Interviewer: An arginine on a helix stands out at this site on a NIPSNAP family protein from Actinomycetes, because the starting nanobody brings both a matching and an opposite charge close to it. Here are the two chains, though the target may be only one domain of its protein.

Target: MTAAPPRPIPVDVLDLVVLPAPDVDPWLESWRAEYLPGARERGLAVERVWRSWAGPDTVAVRILWSVRDTGAFYAARSAANRDPRVPAFWARTDAIAVERDRQVLQPVAEVPA

Starting nanobody: QVKLQESGGGLVQPGESLTLSCAVSVRDITFNIMGWYRQAPGKQREMVASISYGGSTKYLDSVKGRFTVSRDNTKNTVKLQMNSLKPEDTAIYYCNAYYRTFSLERVYWGQGTQVTVSS

Designer: That arginine is the target's R77. The binder's R100 and E105, both in CDR3, lie near it: R100 repels it, while E105 forms a salt bridge with it. Structures and outcomes alike come from a prediction model here; no assay has measured binding. Numbers simply count along each chain, not by an antibody scheme. The starting nanobody is the first reference.

Interviewer: Take S103→T + L104→Y + E105→Y + R106→Y, all in CDR3. What do the old residues do?

Designer: S103 pairs backbone to backbone with the target's V104. L104 only grazes D101, R102 and Q103. E105 bridges to R77, and R106 bridges to D101. The design is predicted to weaken binding severely, so the reference stays. The model finds no placement it trusts, so there are no new contacts to read. Tyrosine carries no charge to replace either salt bridge, which may contribute.

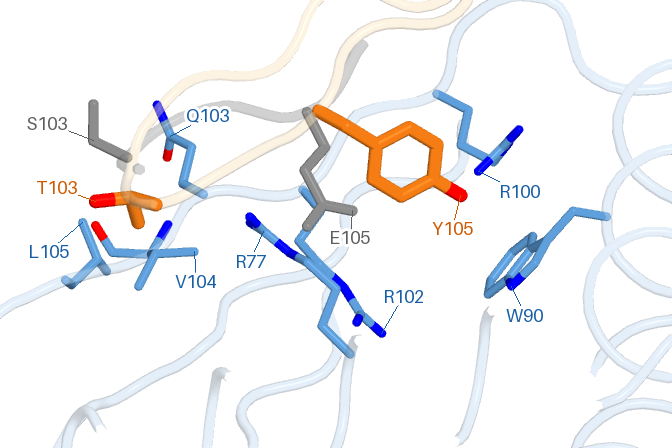
Close-up of S103→T and E105→Y, old side chains gray, new ones orange, and target residues including R77, R102 and V104 blue. Here and below, any dashes link polar atoms that lie close in one sampled model; only those that persist from model to model count as bonds in the text.

Interviewer: Now R100→G + F102→I + L104→S, again in CDR3.

Designer: R100 lies along R77 despite the shared charge, F102 rests on the target's T70, Y74 and V104, and L104 makes only glancing contact. This is a far poorer predicted binder, and the reference is unchanged. Its binding pose is too uncertain to interpret. All three side chains shrink, so lost contact area is a plausible cause, though no single mutation can be blamed.

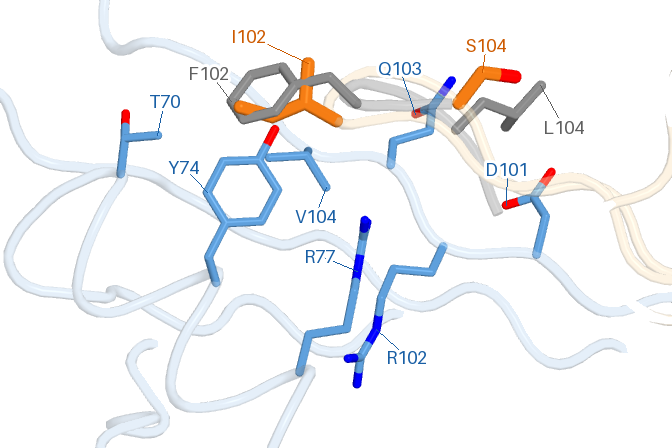
Close-up of F102→I and L104→S, with target residues including T70, Y74 and V104.

Interviewer: What about R100→D + E105→D + V107→R?

Designer: R100 faces R77 with like charge. E105 bridges to R77 and also pairs through its backbone with R102. V107, at the end of CDR3, brushes D94 and R100. The mutations are predicted to be highly damaging together, and the reference holds. No reliable interface emerges. One suspect is V107→R, which puts a positive charge near the target's R100.

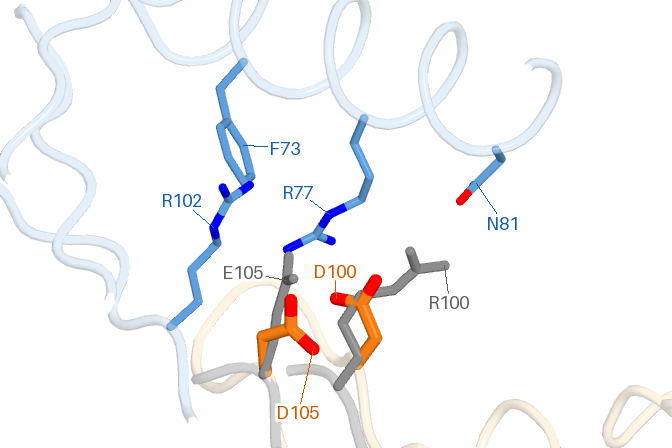
Close-up of R100→D and E105→D, with target residues F73, R77, N81 and R102.

Interviewer: And F102→H + L104→K + E105→Y?

Designer: F102 covers T70, Y74 and V104, L104 skims the strand at D101 to Q103, and E105 holds R77 by charge. The complex is predicted to be strongly destabilized, leaving the reference in place. The model cannot settle the binder's position. Losing the acid at 105 may matter, since tyrosine cannot form that salt bridge.

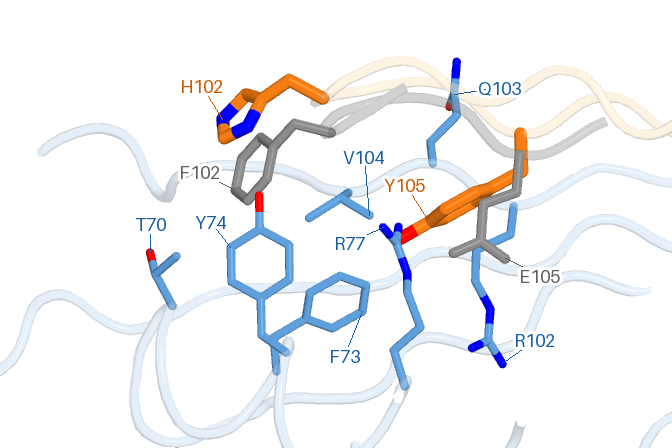
Close-up of F102→H and E105→Y, with target residues including Y74, R77 and R102.

Interviewer: Consider R100→Q + F102→E + S103→T.

Designer: The old R100 crowds R77, F102 sits against T70, Y74 and V104, and S103 pairs with V104 through backbone. Together these mutations are predicted to be tolerated: binding is about level, and the reference is kept. Q100 still lies against R77, E102 hydrogen-bonds to Y74, and T103 keeps the backbone pairing. Removing the like charge at 100 may offset the lost aromatic contact at 102.

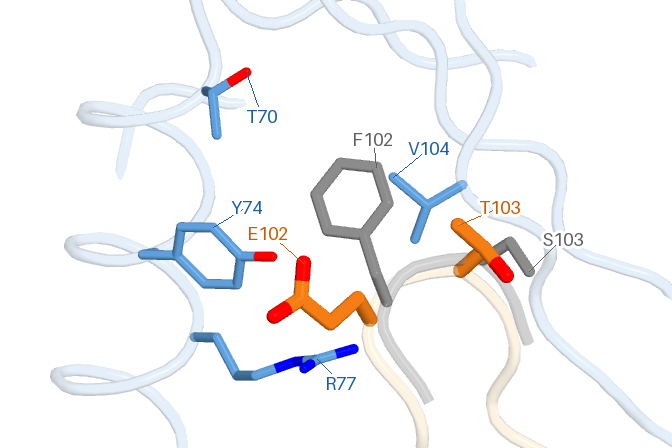
Close-up of F102→E and S103→T, with target residues T70, Y74, R77 and V104.

Interviewer: Then R100→K + F102→Y + E105→Q.

Designer: R100 and E105 both meet R77, one with like charge and one with opposite charge, while F102 rests on T70, Y74 and V104. The modelled interaction gets much weaker, and the reference does not move. Again the pose is unresolved. Lysine keeps the repulsion while glutamine gives up the attraction, a likely poor trade beside R77.

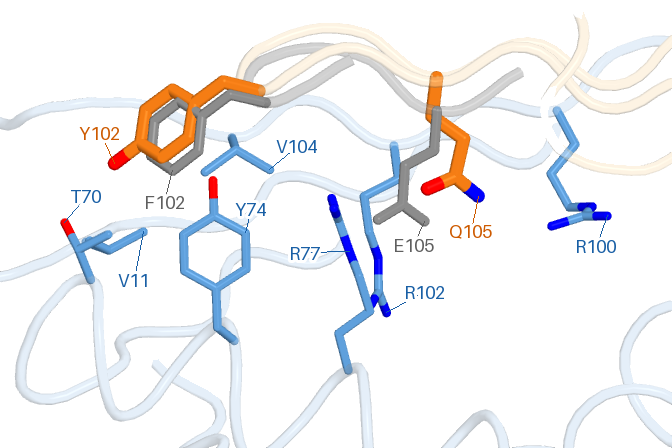
Close-up of F102→Y and E105→Q, with target residues including Y74, R77 and R102.

Interviewer: The next design reaches into CDR1: F31→L + I33→R, with R100→E + S103→F in CDR3.

Designer: F31 and I33 have no steady target contact. R100 lies on R77 with like charge, and S103 pairs with V104 by backbone. The design is predicted to strengthen binding, and it becomes the reference. E100 now forms a salt bridge with R77, and F103 keeps the backbone pairing. Backbone pairings also appear between R45 and A95, and between V107 and R100. Turning repulsion into attraction at 100 probably helps, but the four mutations are not separated.

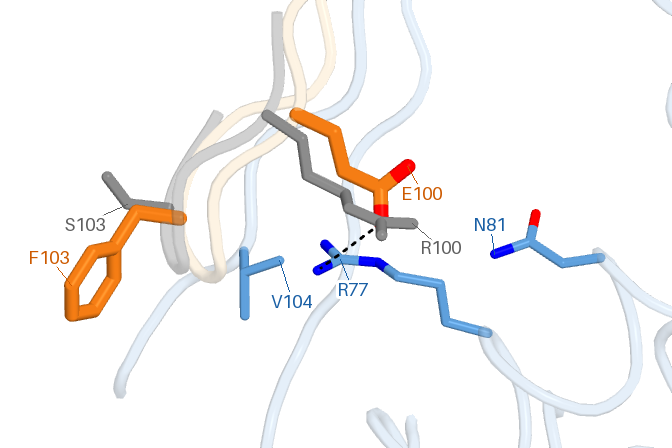
Close-up of R100→E and S103→F, with target residues R77, N81 and V104.

Interviewer: On that reference, what of R33→I + F103→S?

Designer: R33 has no steady contact, and F103 pairs with V104 through its backbone. Undoing these two gives a poorer predicted binder, so R33 and F103 stay. S103 retains the pairing, but framework contacts thin out: Y37 leaves D94, Q44 leaves I96, and R45 loses its backbone bond to A95. The pair seems useful, yet contacts at the two positions themselves don't explain why.

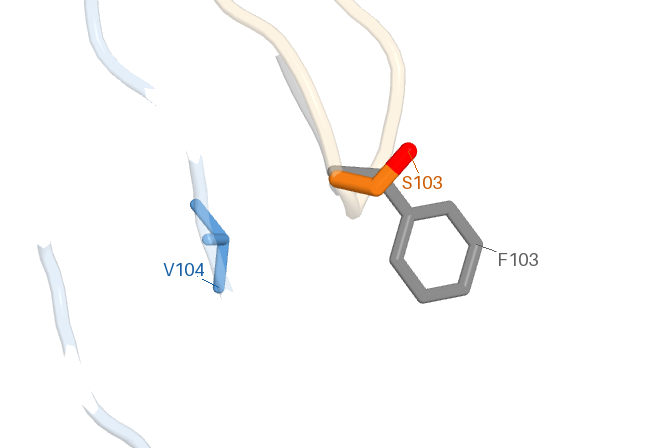
Close-up of F103→S, with target residue V104.

Interviewer: Now L104→E + R106→N.

Designer: L104 just touches D101, R102 and Q103, while R106 forms a salt bridge with D101. Binding is predicted to weaken drastically, and the reference remains. No dependable pose survives. Both mutations make the charge match worse: glutamate arrives near D101, and asparagine cannot bridge to it.

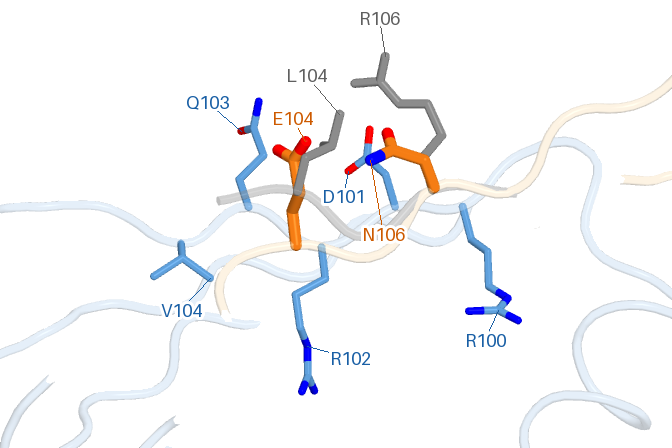
Close-up of L104→E and R106→N, with target residues including D101, R102 and Q103.

Interviewer: How about T101→W + E105→F + R106→L?

Designer: T101 hydrogen-bonds to R77 through its backbone, E105 bridges to R77, and R106 bridges to D101. The trio is predicted to be severely damaging, so the reference stands. The binder's placement becomes unreliable. Replacing two charged partners with greasy side chains removes both salt bridges, a reasonable explanation.

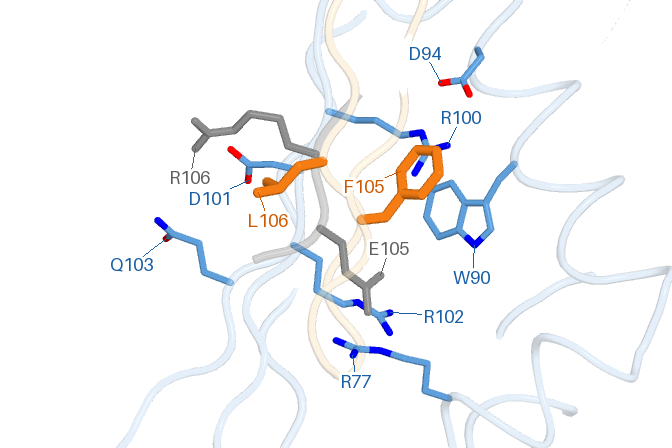
Close-up of E105→F and R106→L, with target residues including R77, D101 and R102.

Interviewer: And Y98→D + T101→N + F102→K?

Designer: Y98 barely reaches R100 on the target. T101 bonds to R77 by backbone, as does F102, whose ring also covers T70, F73, Y74 and V104. This is a much poorer predicted binder, and the reference carries on. The model offers no firm contacts. Lysine swaps an aromatic ring for a charge near R77, which may hurt.

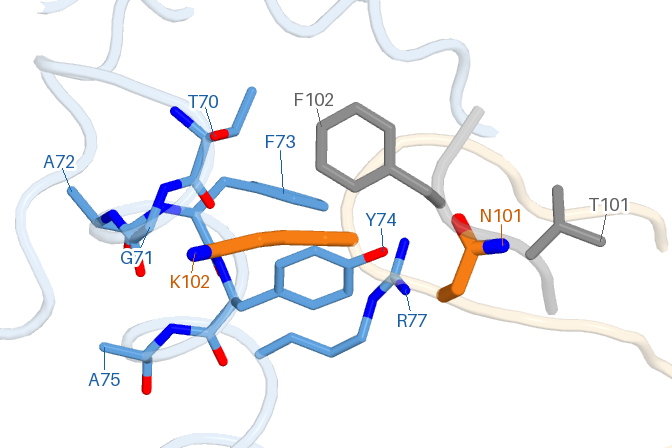
Close-up of T101→N and F102→K, with target residues including F73, Y74 and R77.

Interviewer: Next, D28→S in CDR1 + T101→G in CDR3.

Designer: D28 has no steady contact, and T101 uses only its backbone to bond to R77. The complex is predicted to be greatly stabilized, making this the new reference. G101 keeps that bond, and F102 gains a backbone bond to Y74 while leaving T70 and F73. R45 loses its backbone bond to A95. Glycine's small size may suit the loop, but the contacts don't account for so large a gain.

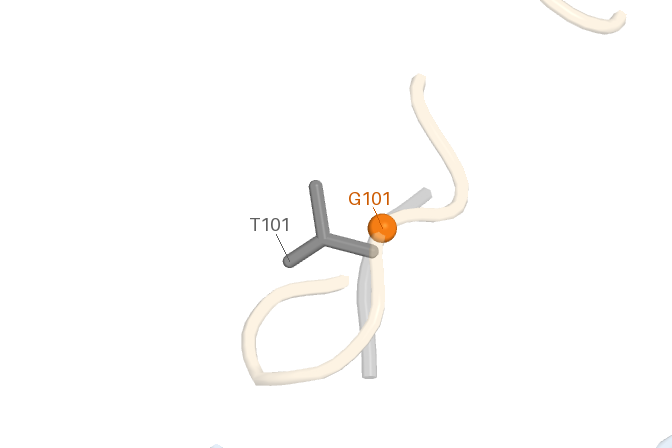
Close-up of T101→G, with no target residue close enough to be drawn.

Interviewer: From there, G54→D in CDR2 + F102→L + R106→K in CDR3.

Designer: G54 has no steady contact, F102 rests on Y74 and bonds to it by backbone, and R106 bridges to D101. The design is predicted to be a better binder and takes over as the reference. L102 keeps the backbone bond but not the side-chain contact, and K106 preserves the bridge, as its positive charge allows. R33 now sits near the target's like-charged R100. The contacts don't explain the improvement.

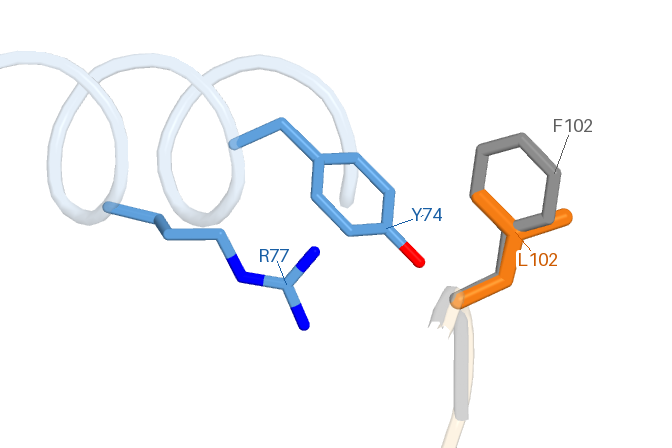
Close-up of F102→L, with target residues Y74 and R77.

Interviewer: What happens with E100→N + K106→H + V107→Y?

Designer: E100 bridges to R77 and hydrogen-bonds to N81, K106 bridges to D101, and V107 pairs with R100 by backbone and lies against it. The mutations are predicted to weaken binding drastically, so the reference persists. The resulting pose cannot be trusted. Neutral asparagine cannot replace E100's salt bridge, one probable contributor.

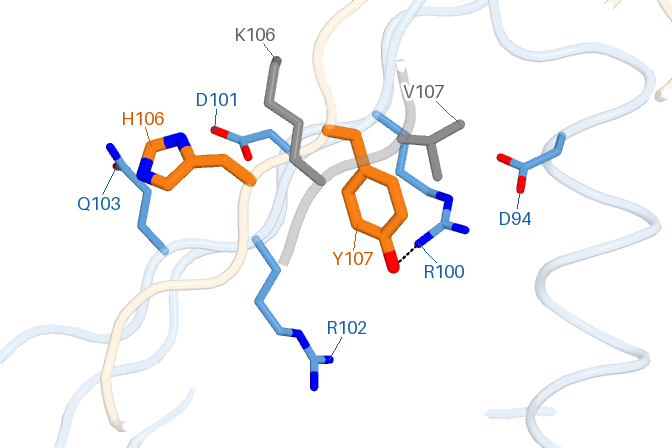
Close-up of K106→H and V107→Y, with target residues including D94, R100 and D101.

Interviewer: And R33→G + G101→T + L102→M + L104→P?

Designer: R33 is near R100's like charge, G101 and L102 make backbone bonds to R77 and Y74 respectively, and L104 grazes the strand. The modelled interaction gets far weaker, and the reference is retained. No settled interface remains. Threonine restores bulk at 101, which may be unwelcome, but four mutations blur the cause.

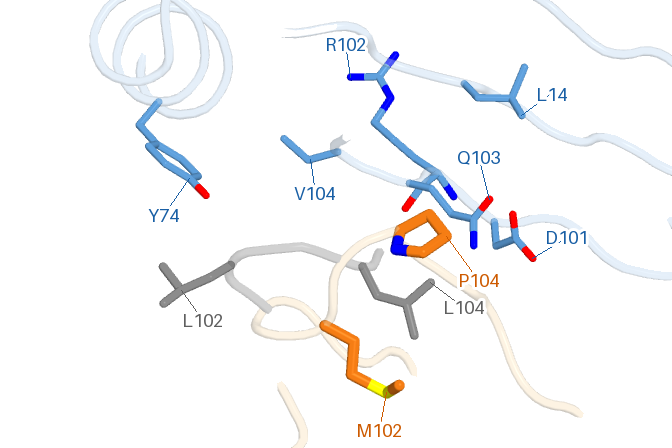
Close-up of L102→M and L104→P, with target residues including Y74, D101 and V104.

Interviewer: Consider L102→I + E105→D.

Designer: L102 bonds to Y74 through its backbone, and E105 lies on R77 and R102, bridging to the former. The pair is predicted to destabilize the complex, though not drastically, and the reference stays. I102 loses its bond and merely brushes Y74 and V104. D105 keeps the salt bridge and backbone pairing but no longer lies along R77, perhaps because aspartate is shorter.

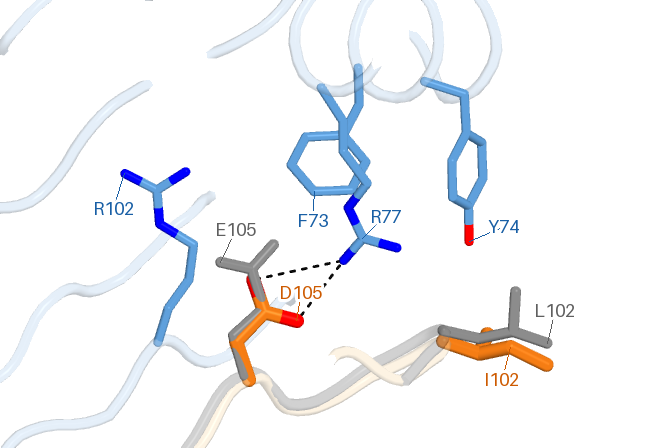
Close-up of L102→I and E105→D, with target residues F73, Y74, R77 and R102.

Interviewer: Which design leads overall, and what does this target want?

Designer: The best is the one that introduced G54→D + F102→L + R106→K, and it is predicted to bind far better than the start.

Best design: QVKLQESGGGLVQPGESLTLSCAVSVRSITLNRMGWYRQAPGKQREMVASISYDGSTKYLDSVKGRFTVSRDNTKNTVKLQMNSLKPEDTAIYYCNAYYEGLFLEKVYWGQGTQVTVSS

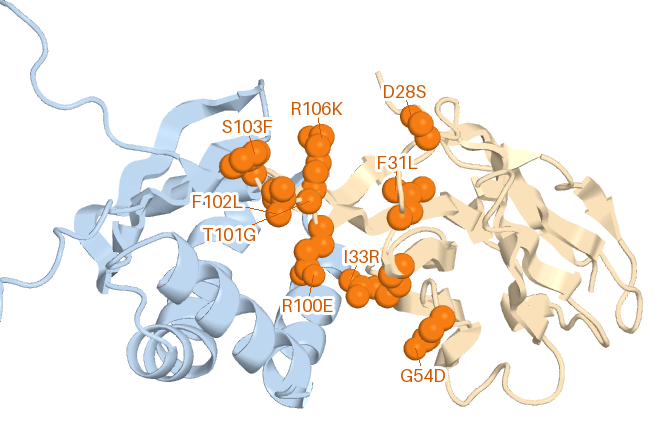
The whole complex, target pale blue and binder pale orange, with side chains that differ from the start as orange spheres.

Designer: The predictions favor matching charge along CDR3. Position 100 suits glutamate, which meets R77 and N81; glutamine is tolerated, while the designs with lysine, glycine, asparagine or aspartate there fare badly, always alongside other mutations. Position 105 favors glutamate, also for R77: its neutral replacements all appear in failing designs, and aspartate never appears in an improved one. Position 106 wants a positive charge for D101, from arginine or lysine.

Between them, glycine at 101, leucine at 102 and phenylalanine at 103 belong to the best design, but each arrived with other mutations, so their separate worth is unproven. Position 104 is best left as leucine, since every design that changes it does poorly. R33 looks worth keeping with F103, for reasons the contacts leave open. The framework residues Y37, Q44, R45 and W109, resting on the stretch from D94 to A97, are never mutated, so keeping them is the cautious choice. Above all, avoid losing the charges that face R77 and D101.